Interviewer: What chemical problem does this site pose?

Designer: The target, a UDP-glycosyltransferase domain-containing protein from the grass family Poaceae, presents prolines and small nonpolar side chains alongside acidic residues. A binder has to cover the greasy parts while leaving carboxylates and backbone groups with hydrogen-bond partners. Every structure and outcome here is computed; none is measured.

Interviewer: The target sequence is: MAGDEQQQQAPLHVVVFPWLAFGHLIPFLELSKRLAARGHAVTFVSTPRNVARLPPVPAAGLSGQVRMVALPLPAVDGLPEGAESTADLPPEKVELLKAAFDGLAAPFADFLAAACSAGGRSGELERRPDWVVLDFAHHWLCPIADQHQVSRTCSRHHIHGRF

The starting nanobody is: EVQLVESGGGLVQAGGSLRLSCAASGFTDSNTYTGWYRQAPGKQRVVVASIYSNGYTNYPDSVKGRFTISRDNAKNTVYLQMNSLKPEDTAVYYCAKFRVTVYGNRHWGQGTQVTVSS

Here is the predicted structure of the unmutated complex.
Amino acid sequence: MAGDEQQQQAPLHVVVFPWLAFGHLIPFLELSKRLAARGHAVTFVSTPRNVARLPPVPAAGLSGQVRMVALPLPAVDGLPEGAESTADLPPEKVELLKAAFDGLAAPFADFLAAACSAGGRSGELERRPDWVVLDFAHHWLCPIADQHQVSRTCSRHHIHGRF
Amino acid sequence: EVQLVESGGGLVQAGGSLRLSCAASGFTDSNTYTGWYRQAPGKQRVVVASIYSNGYTNYPDSVKGRFTISRDNAKNTVYLQMNSLKPEDTAVYYCAKFRVTVYGNRHWGQGTQVTVSS
């Protein structure tokens, strides 16, 4: 049991990829800060405008780190540039945002493959991802994580359950 | 410093073709996204073509089959081939580049005007 505690304390690389609502983005950012405070490396994945308007994560006081990765949304008719959150749209257009979000499957697969095969470069995390923390809206990412042997949390209970 | 220069716009008759270019300088183009956007007068800017670092491309239905995004890594240039142009394609066209795997600044060009007349 002593060896398991030491392994549990080893730094992990955790990828978090929340849905495009601030009610999801903010709690996932708080999770990322808590993981970094414990020495873990976190890659927070969203879209360019969401990354730009989230609160900054200061490096001071963190033994780990939080890095932002921005994946631009693919094109969907009726979805203007910069409409990257449910807050940017009337409710009737949220399905367009969901369609664009689902279109991130291919860019995310590319990101994960690169992160798993090469390790970090200057300015990047050095360690392949150990975990992907997913949101309810994109369970389609579970097969992508499984393909690269990255552990994942793909249950909607992780959104509504206890931490 | 990264700079993007769009070129190739102009006036064209409906049914005609144009090829836009987005030349990047000060940019190592290895793990990047490039998007073509357009903004018609009084409208918001929208995405009309995307190419991701792995070569995946995406188009909205309104231009699919008429517009083709491509890249020439040797020239550090991304193109938009626009065929079967319609008056509703009239807009200022912009390119933007962004690194996909690490957060970096999104870079915009100044835009190139495309005008499609009847």

Numbering is sequential along each chain, with no antibody scheme, and the parent is the best design so far. How does R to V at position 106, in the CDR3 loop, fare?

Designer: It ranks lower. Binder R106 forms a salt bridge with target E81, and with valine the nanobody cannot be placed reliably. Valine gives up the charge and is probably too short to offer another contact in exchange. The parent stays.

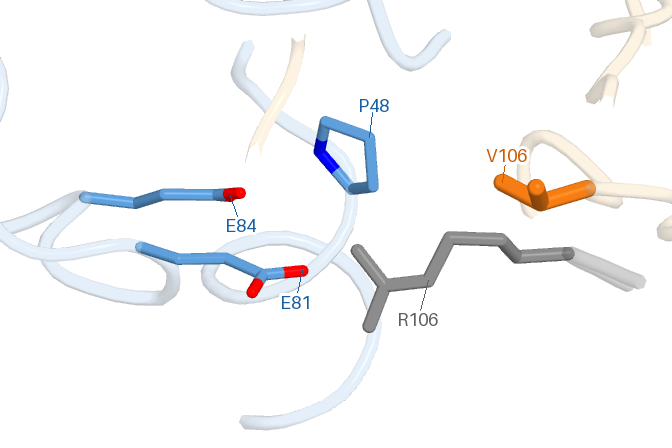
R to V at position 106 with target P48, E81 and E84; close-ups show the old side chain gray, the new one orange and target residues blue. Only one of the repeated predictions is pictured each time, with dashes for its possible hydrogen bonds; the description keeps to bonds found in a majority of the models.

Interviewer: What about Y to M at position 33, in CDR1?

Designer: That is a large predicted loss. Binder Y33 rests against target P72, whereas the methionine candidate has no dependable docking. An aromatic face suits a proline ring, and a flexible chain may be a poor replacement. Tyrosine remains.

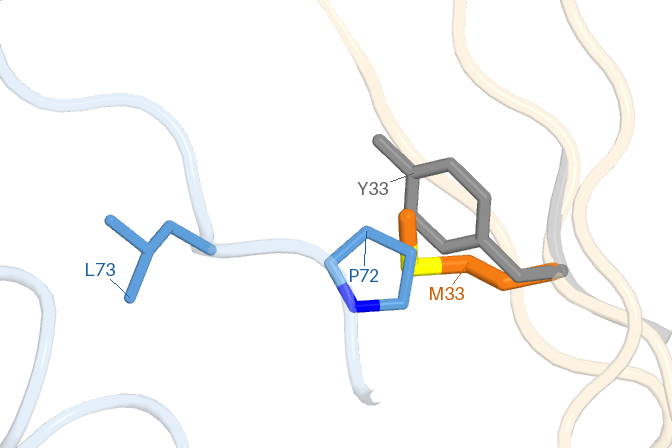
Y to M at position 33, overlaid on the parent's pose, with target P72 and L73.

Interviewer: And S to P at position 53, in CDR2?

Designer: Predicted binding is essentially unchanged. Binder S53 only grazes target D110, and proline makes no consistent contact, so little seems to depend on this side chain. The parent keeps serine.

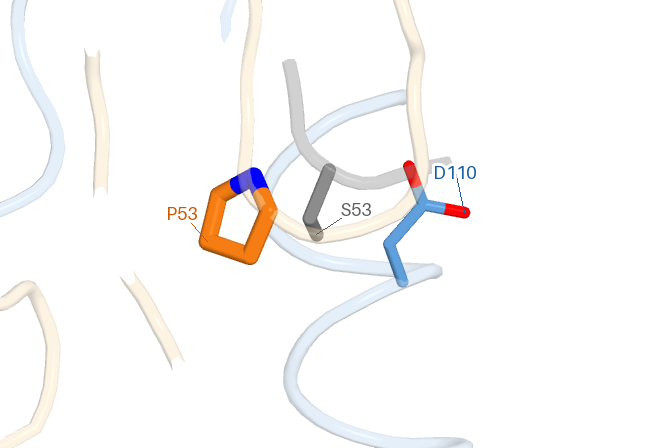
S to P at position 53, with target D110.

Interviewer: What does F to L at position 98, in CDR3, do?

Designer: Predicted affinity rises. Binder F98 merely brushes target A70, while leucine settles against target P72. The smaller, branched side chain apparently fits this nonpolar spot better. This candidate becomes the parent.

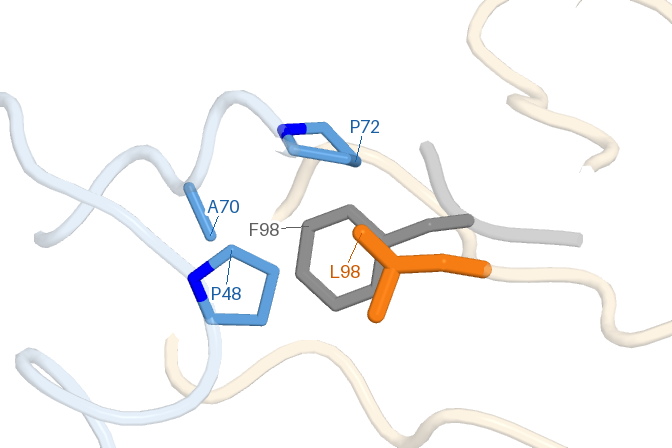
F to L at position 98, with target P48, A70 and P72.

Interviewer: Suppose we combine Y to D at position 52, Y to L at position 56 and L to Y at position 98?

Designer: The candidate ranks far worse and is dropped. In the parent's CDR2, Y52 hydrogen-bonds to the backbone of target P72 and lies against target P72 and P107, while binder Y56 covers target A106 and P107. Binder L98 also meets target P72. With all three replaced, the model finds no convincing arrangement. Stripping aromatic rings from a proline-rich surface is a plausible cause, but no single substitution can be blamed.

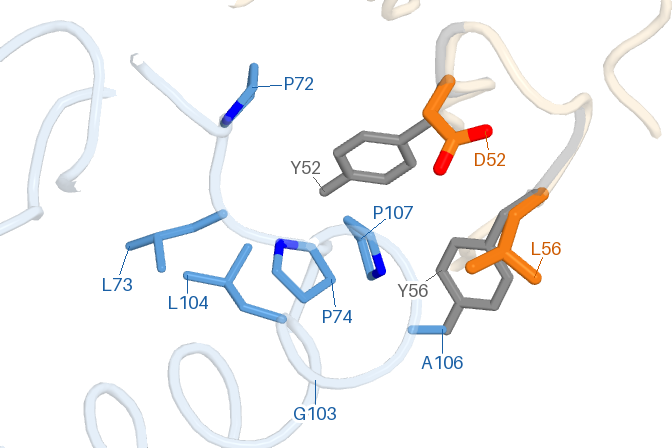
Y to D at position 52 and Y to L at position 56, overlaid on the parent's pose, with target P72, L73, P74, G103, L104, A106 and P107.

Interviewer: How about Y to M at position 33, N to H at position 54 and R to D at position 106?

Designer: Predicted binding is sharply reduced, so the parent stands. There, binder Y33 contacts target P72, binder N54 hydrogen-bonds to target D110, and binder R106 pairs with target E81 and E84. The candidate's placement is uncertain. Aspartate might be repelled by those glutamates, but the methionine already causes a large predicted loss alone, so the other two effects are unresolved.

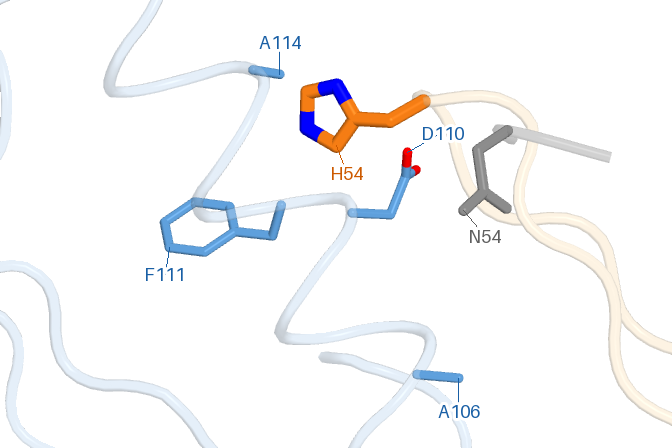
N to H at position 54, with target A106, D110, F111 and A114.

Interviewer: What comes of V to I at position 100, in CDR3?

Designer: It ranks about level with the parent. Binder V100 skims target V69, A70 and L71; with isoleucine, a hydrogen bond appears between its backbone and that of target A70. That bond does not directly involve the side chain and brings no clear advantage here. Valine stays.

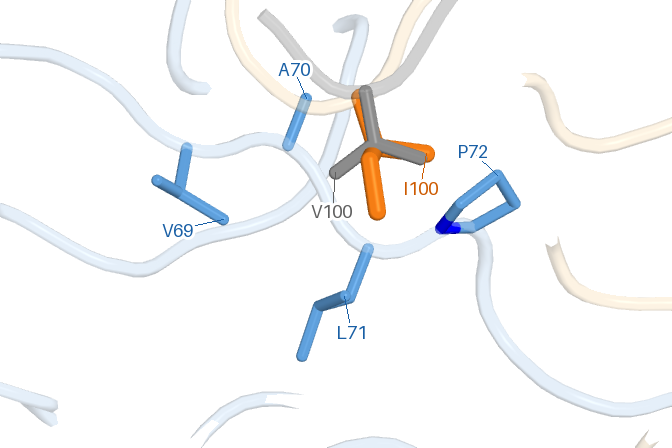
V to I at position 100, with target V69, A70, L71 and P72.

Interviewer: And N to F at position 58, in CDR2?

Designer: Predicted affinity falls steeply. Binder N58 sits against target P74 and hydrogen-bonds to the backbone of target A75. With phenylalanine, no trustworthy complex emerges. Its side chain cannot make that bond, which likely matters more than any added nonpolar surface. Asparagine is retained.

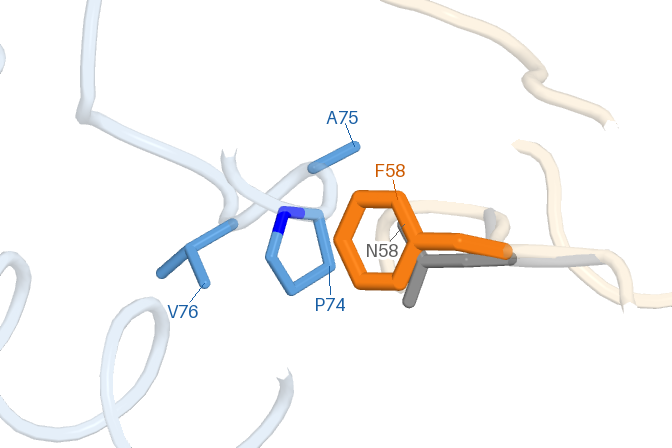
N to F at position 58, overlaid on the parent's pose, with target P74, A75 and V76.

Interviewer: What happens with Y to G at position 103, in CDR3?

Designer: It gives a predicted gain and is carried forward. Binder Y103 leans on target M68 in the parent. Glycine has no lasting target contact, but binder T101 now reaches target E124. Removing the ring, or allowing more backbone freedom, may let the loop sit more comfortably.

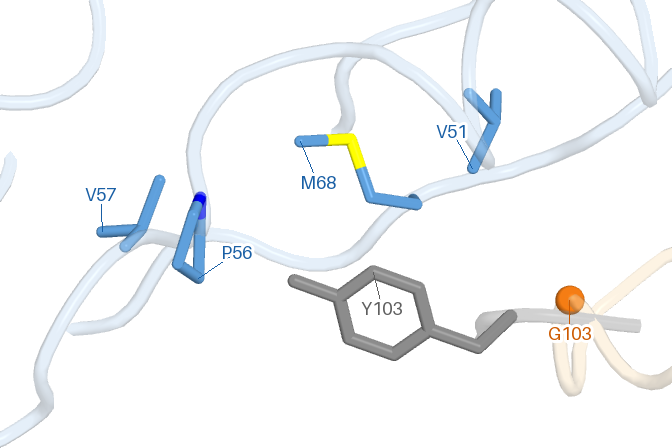
Y to G at position 103, with target V51, P56, V57 and M68.

Interviewer: How does N to I at position 58 compare with that parent?

Designer: It ranks far lower and is set aside. Binder N58's contacts with target P74 and A75 give way to glancing ones between isoleucine and target A70, L71 and P72. The nanobody shifts, and its framework loses contacts: binder Y37 and R45 with target E81, and binder Q44 with target P80. Both nonpolar replacements fare badly, suggesting that asparagine's hydrogen bond helps position the whole binder.

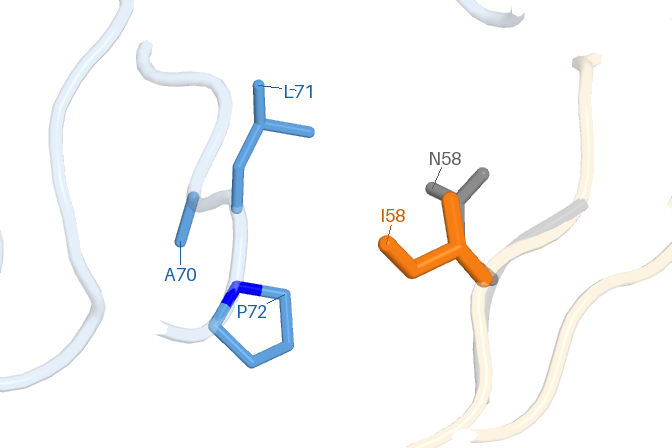
N to I at position 58, with the parent overlaid on the new pose beside target A70, L71 and P72.

Interviewer: What about D to Y at position 29, in CDR1?

Designer: The predicted loss is large. Binder D29 has no persistent contact with the target, yet the tyrosine candidate cannot be docked with confidence. The contacts do not explain this, and an effect on loop shape is only a guess. Aspartate stays.

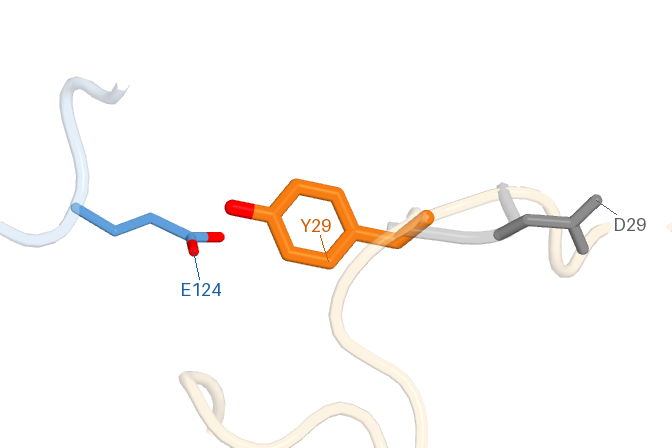
D to Y at position 29, overlaid on the parent's pose, with target E124.

Interviewer: Take V to I at position 100, N to D at position 105 and R to Y at position 106, all in CDR3. What results?

Designer: Predicted binding is improved, and all three enter the parent. Binder I100 keeps the backbone hydrogen bond to target A70 that valine makes by now, and also nestles against that alanine. Neither residue at binder position 105 holds a contact. Binder Y106 exchanges arginine's salt bridges to target E81 and E84 for contact with target P48 and P72. Those bridges are therefore dispensable in this combination. Perhaps a ring against prolines compensates where valine could not, but the gain belongs to the group.

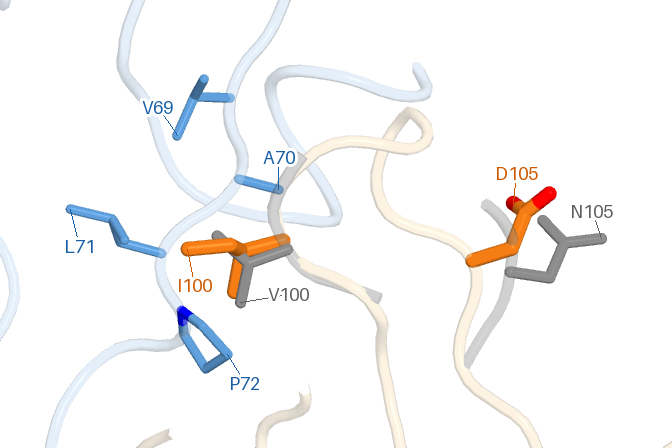
V to I at position 100 and N to D at position 105, with target V69, A70, L71 and P72.

Interviewer: And N to S at position 54, in CDR2?

Designer: This candidate ranks higher and becomes the parent. Binder N54 lies against target D110, and serine keeps that contact while adding a hydrogen bond. Asparagine makes such a bond in an earlier parent, so the likely advantage is geometric: a short hydroxyl side chain may meet the carboxylate more readily.

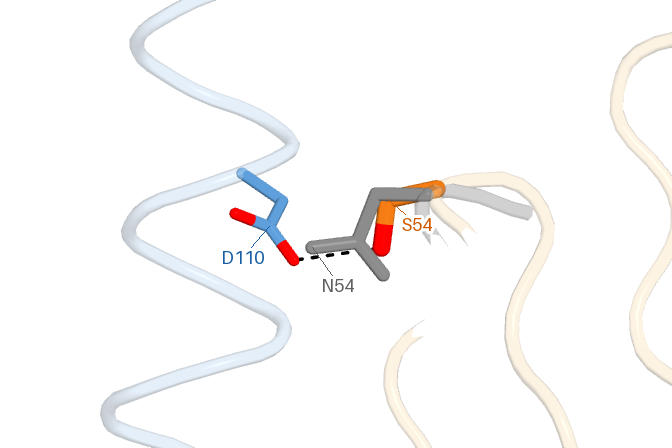
N to S at position 54, with target D110.

Interviewer: What does T to F at position 101, in CDR3, bring?

Designer: Predicted affinity holds about steady. Binder T101 has only a faint contact with target M68 in this parent. Phenylalanine spreads over target V69, F111, G123, E124 and L125, and binder Y106 regains contact with target P72. Why the broader footprint brings no benefit is unclear from the contacts. It is not adopted.

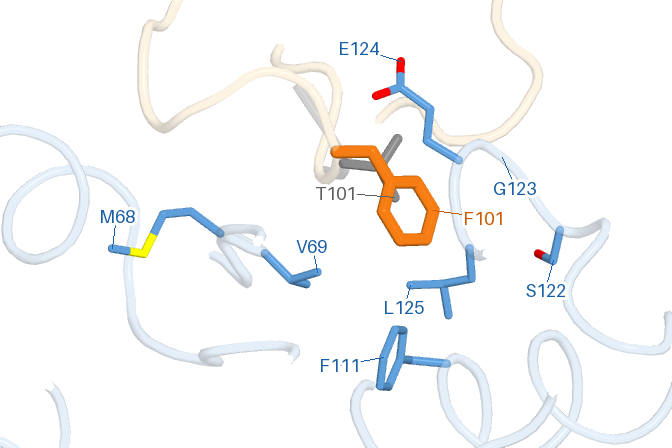
T to F at position 101, with target M68, V69, F111, S122, G123, E124 and L125.

Interviewer: And T to N at position 101?

Designer: The ranking hardly moves. Asparagine lightly touches target M68 and V69, much as threonine does target M68. One small polar side chain seems to serve as well as the other, and threonine stays.

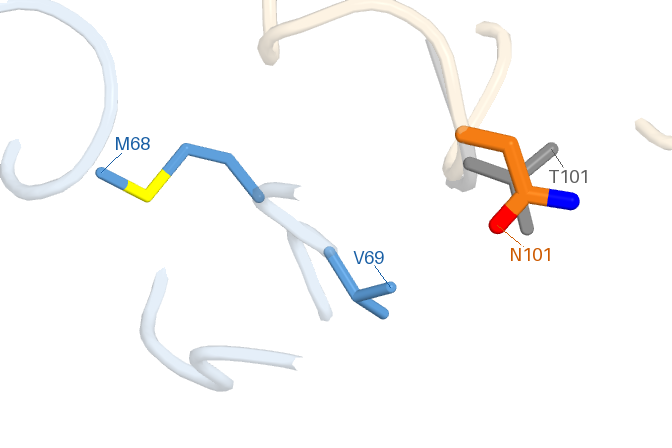
T to N at position 101, with target M68 and V69.

Interviewer: How about T to L at position 101?

Designer: There is no clear predicted gain or loss, so the parent is kept. Leucine trades threonine's slight contact with target M68 for a closer one with target E124. Aromatic, polar and aliphatic replacements all rank alike, suggesting a tolerant position.

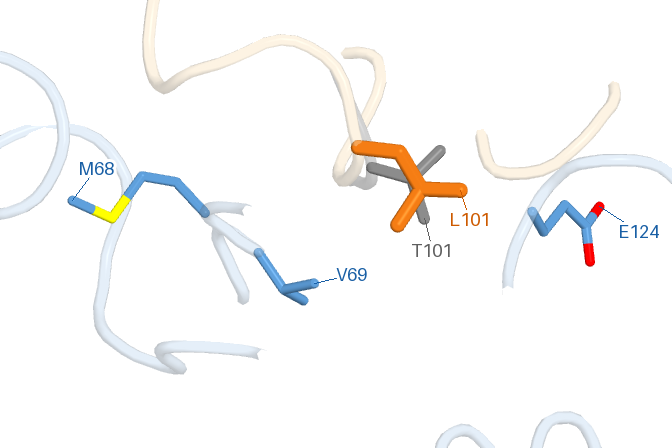
T to L at position 101, with target M68, V69 and E124.

Interviewer: Which design is best overall?

Designer: The one combining N to S at position 54, F to L at position 98, V to I at position 100, Y to G at position 103, N to D at position 105 and R to Y at position 106. It ranks far better than the start, and its interface is predicted with confidence.

Its sequence is: EVQLVESGGGLVQAGGSLRLSCAASGFTDSNTYTGWYRQAPGKQRVVVASIYSSGYTNYPDSVKGRFTISRDNAKNTVYLQMNSLKPEDTAVYYCAKLRITVGGDYHWGQGTQVTVSS

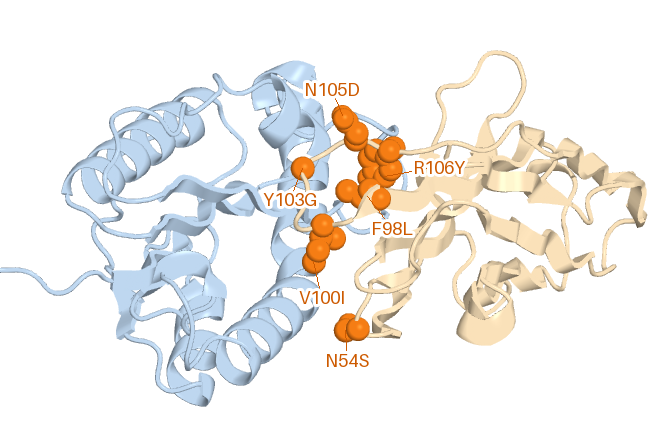
The whole final complex, with the target pale blue, the binder pale orange and side chains that differ from the start as orange spheres.

Interviewer: So what does this target want from a binder?

Designer: The predictions favor aromatic and fitted nonpolar side chains over its prolines. Binder Y33, Y52 and L98 gather around target P72, binder Y52 and Y56 cover target P107, and binder L98 and Y106 meet target P48. They also favor well-placed hydrogen bonds, from binder S54 to target D110 and from binder N58 to the backbone of target A75. Binder I100 pairs its backbone with target A70.

The modelled interface includes the framework too, though no substitution tests it. Binder Y37, R45 and W108 surround target E81, binder Q44 meets target P80, binder V47 and P60 touch target A75, and binder D61 and S62 hydrogen-bond to target D77.

Within the binder, the predictions prefer leucine to phenylalanine at 98 and glycine to tyrosine at 103, and give no reward for extra bulk at 101. They argue against methionine at 33, nonpolar replacements at 58, valine at 106, tyrosine at 29, and the combination of aspartate at 52, leucine at 56 and tyrosine at 98.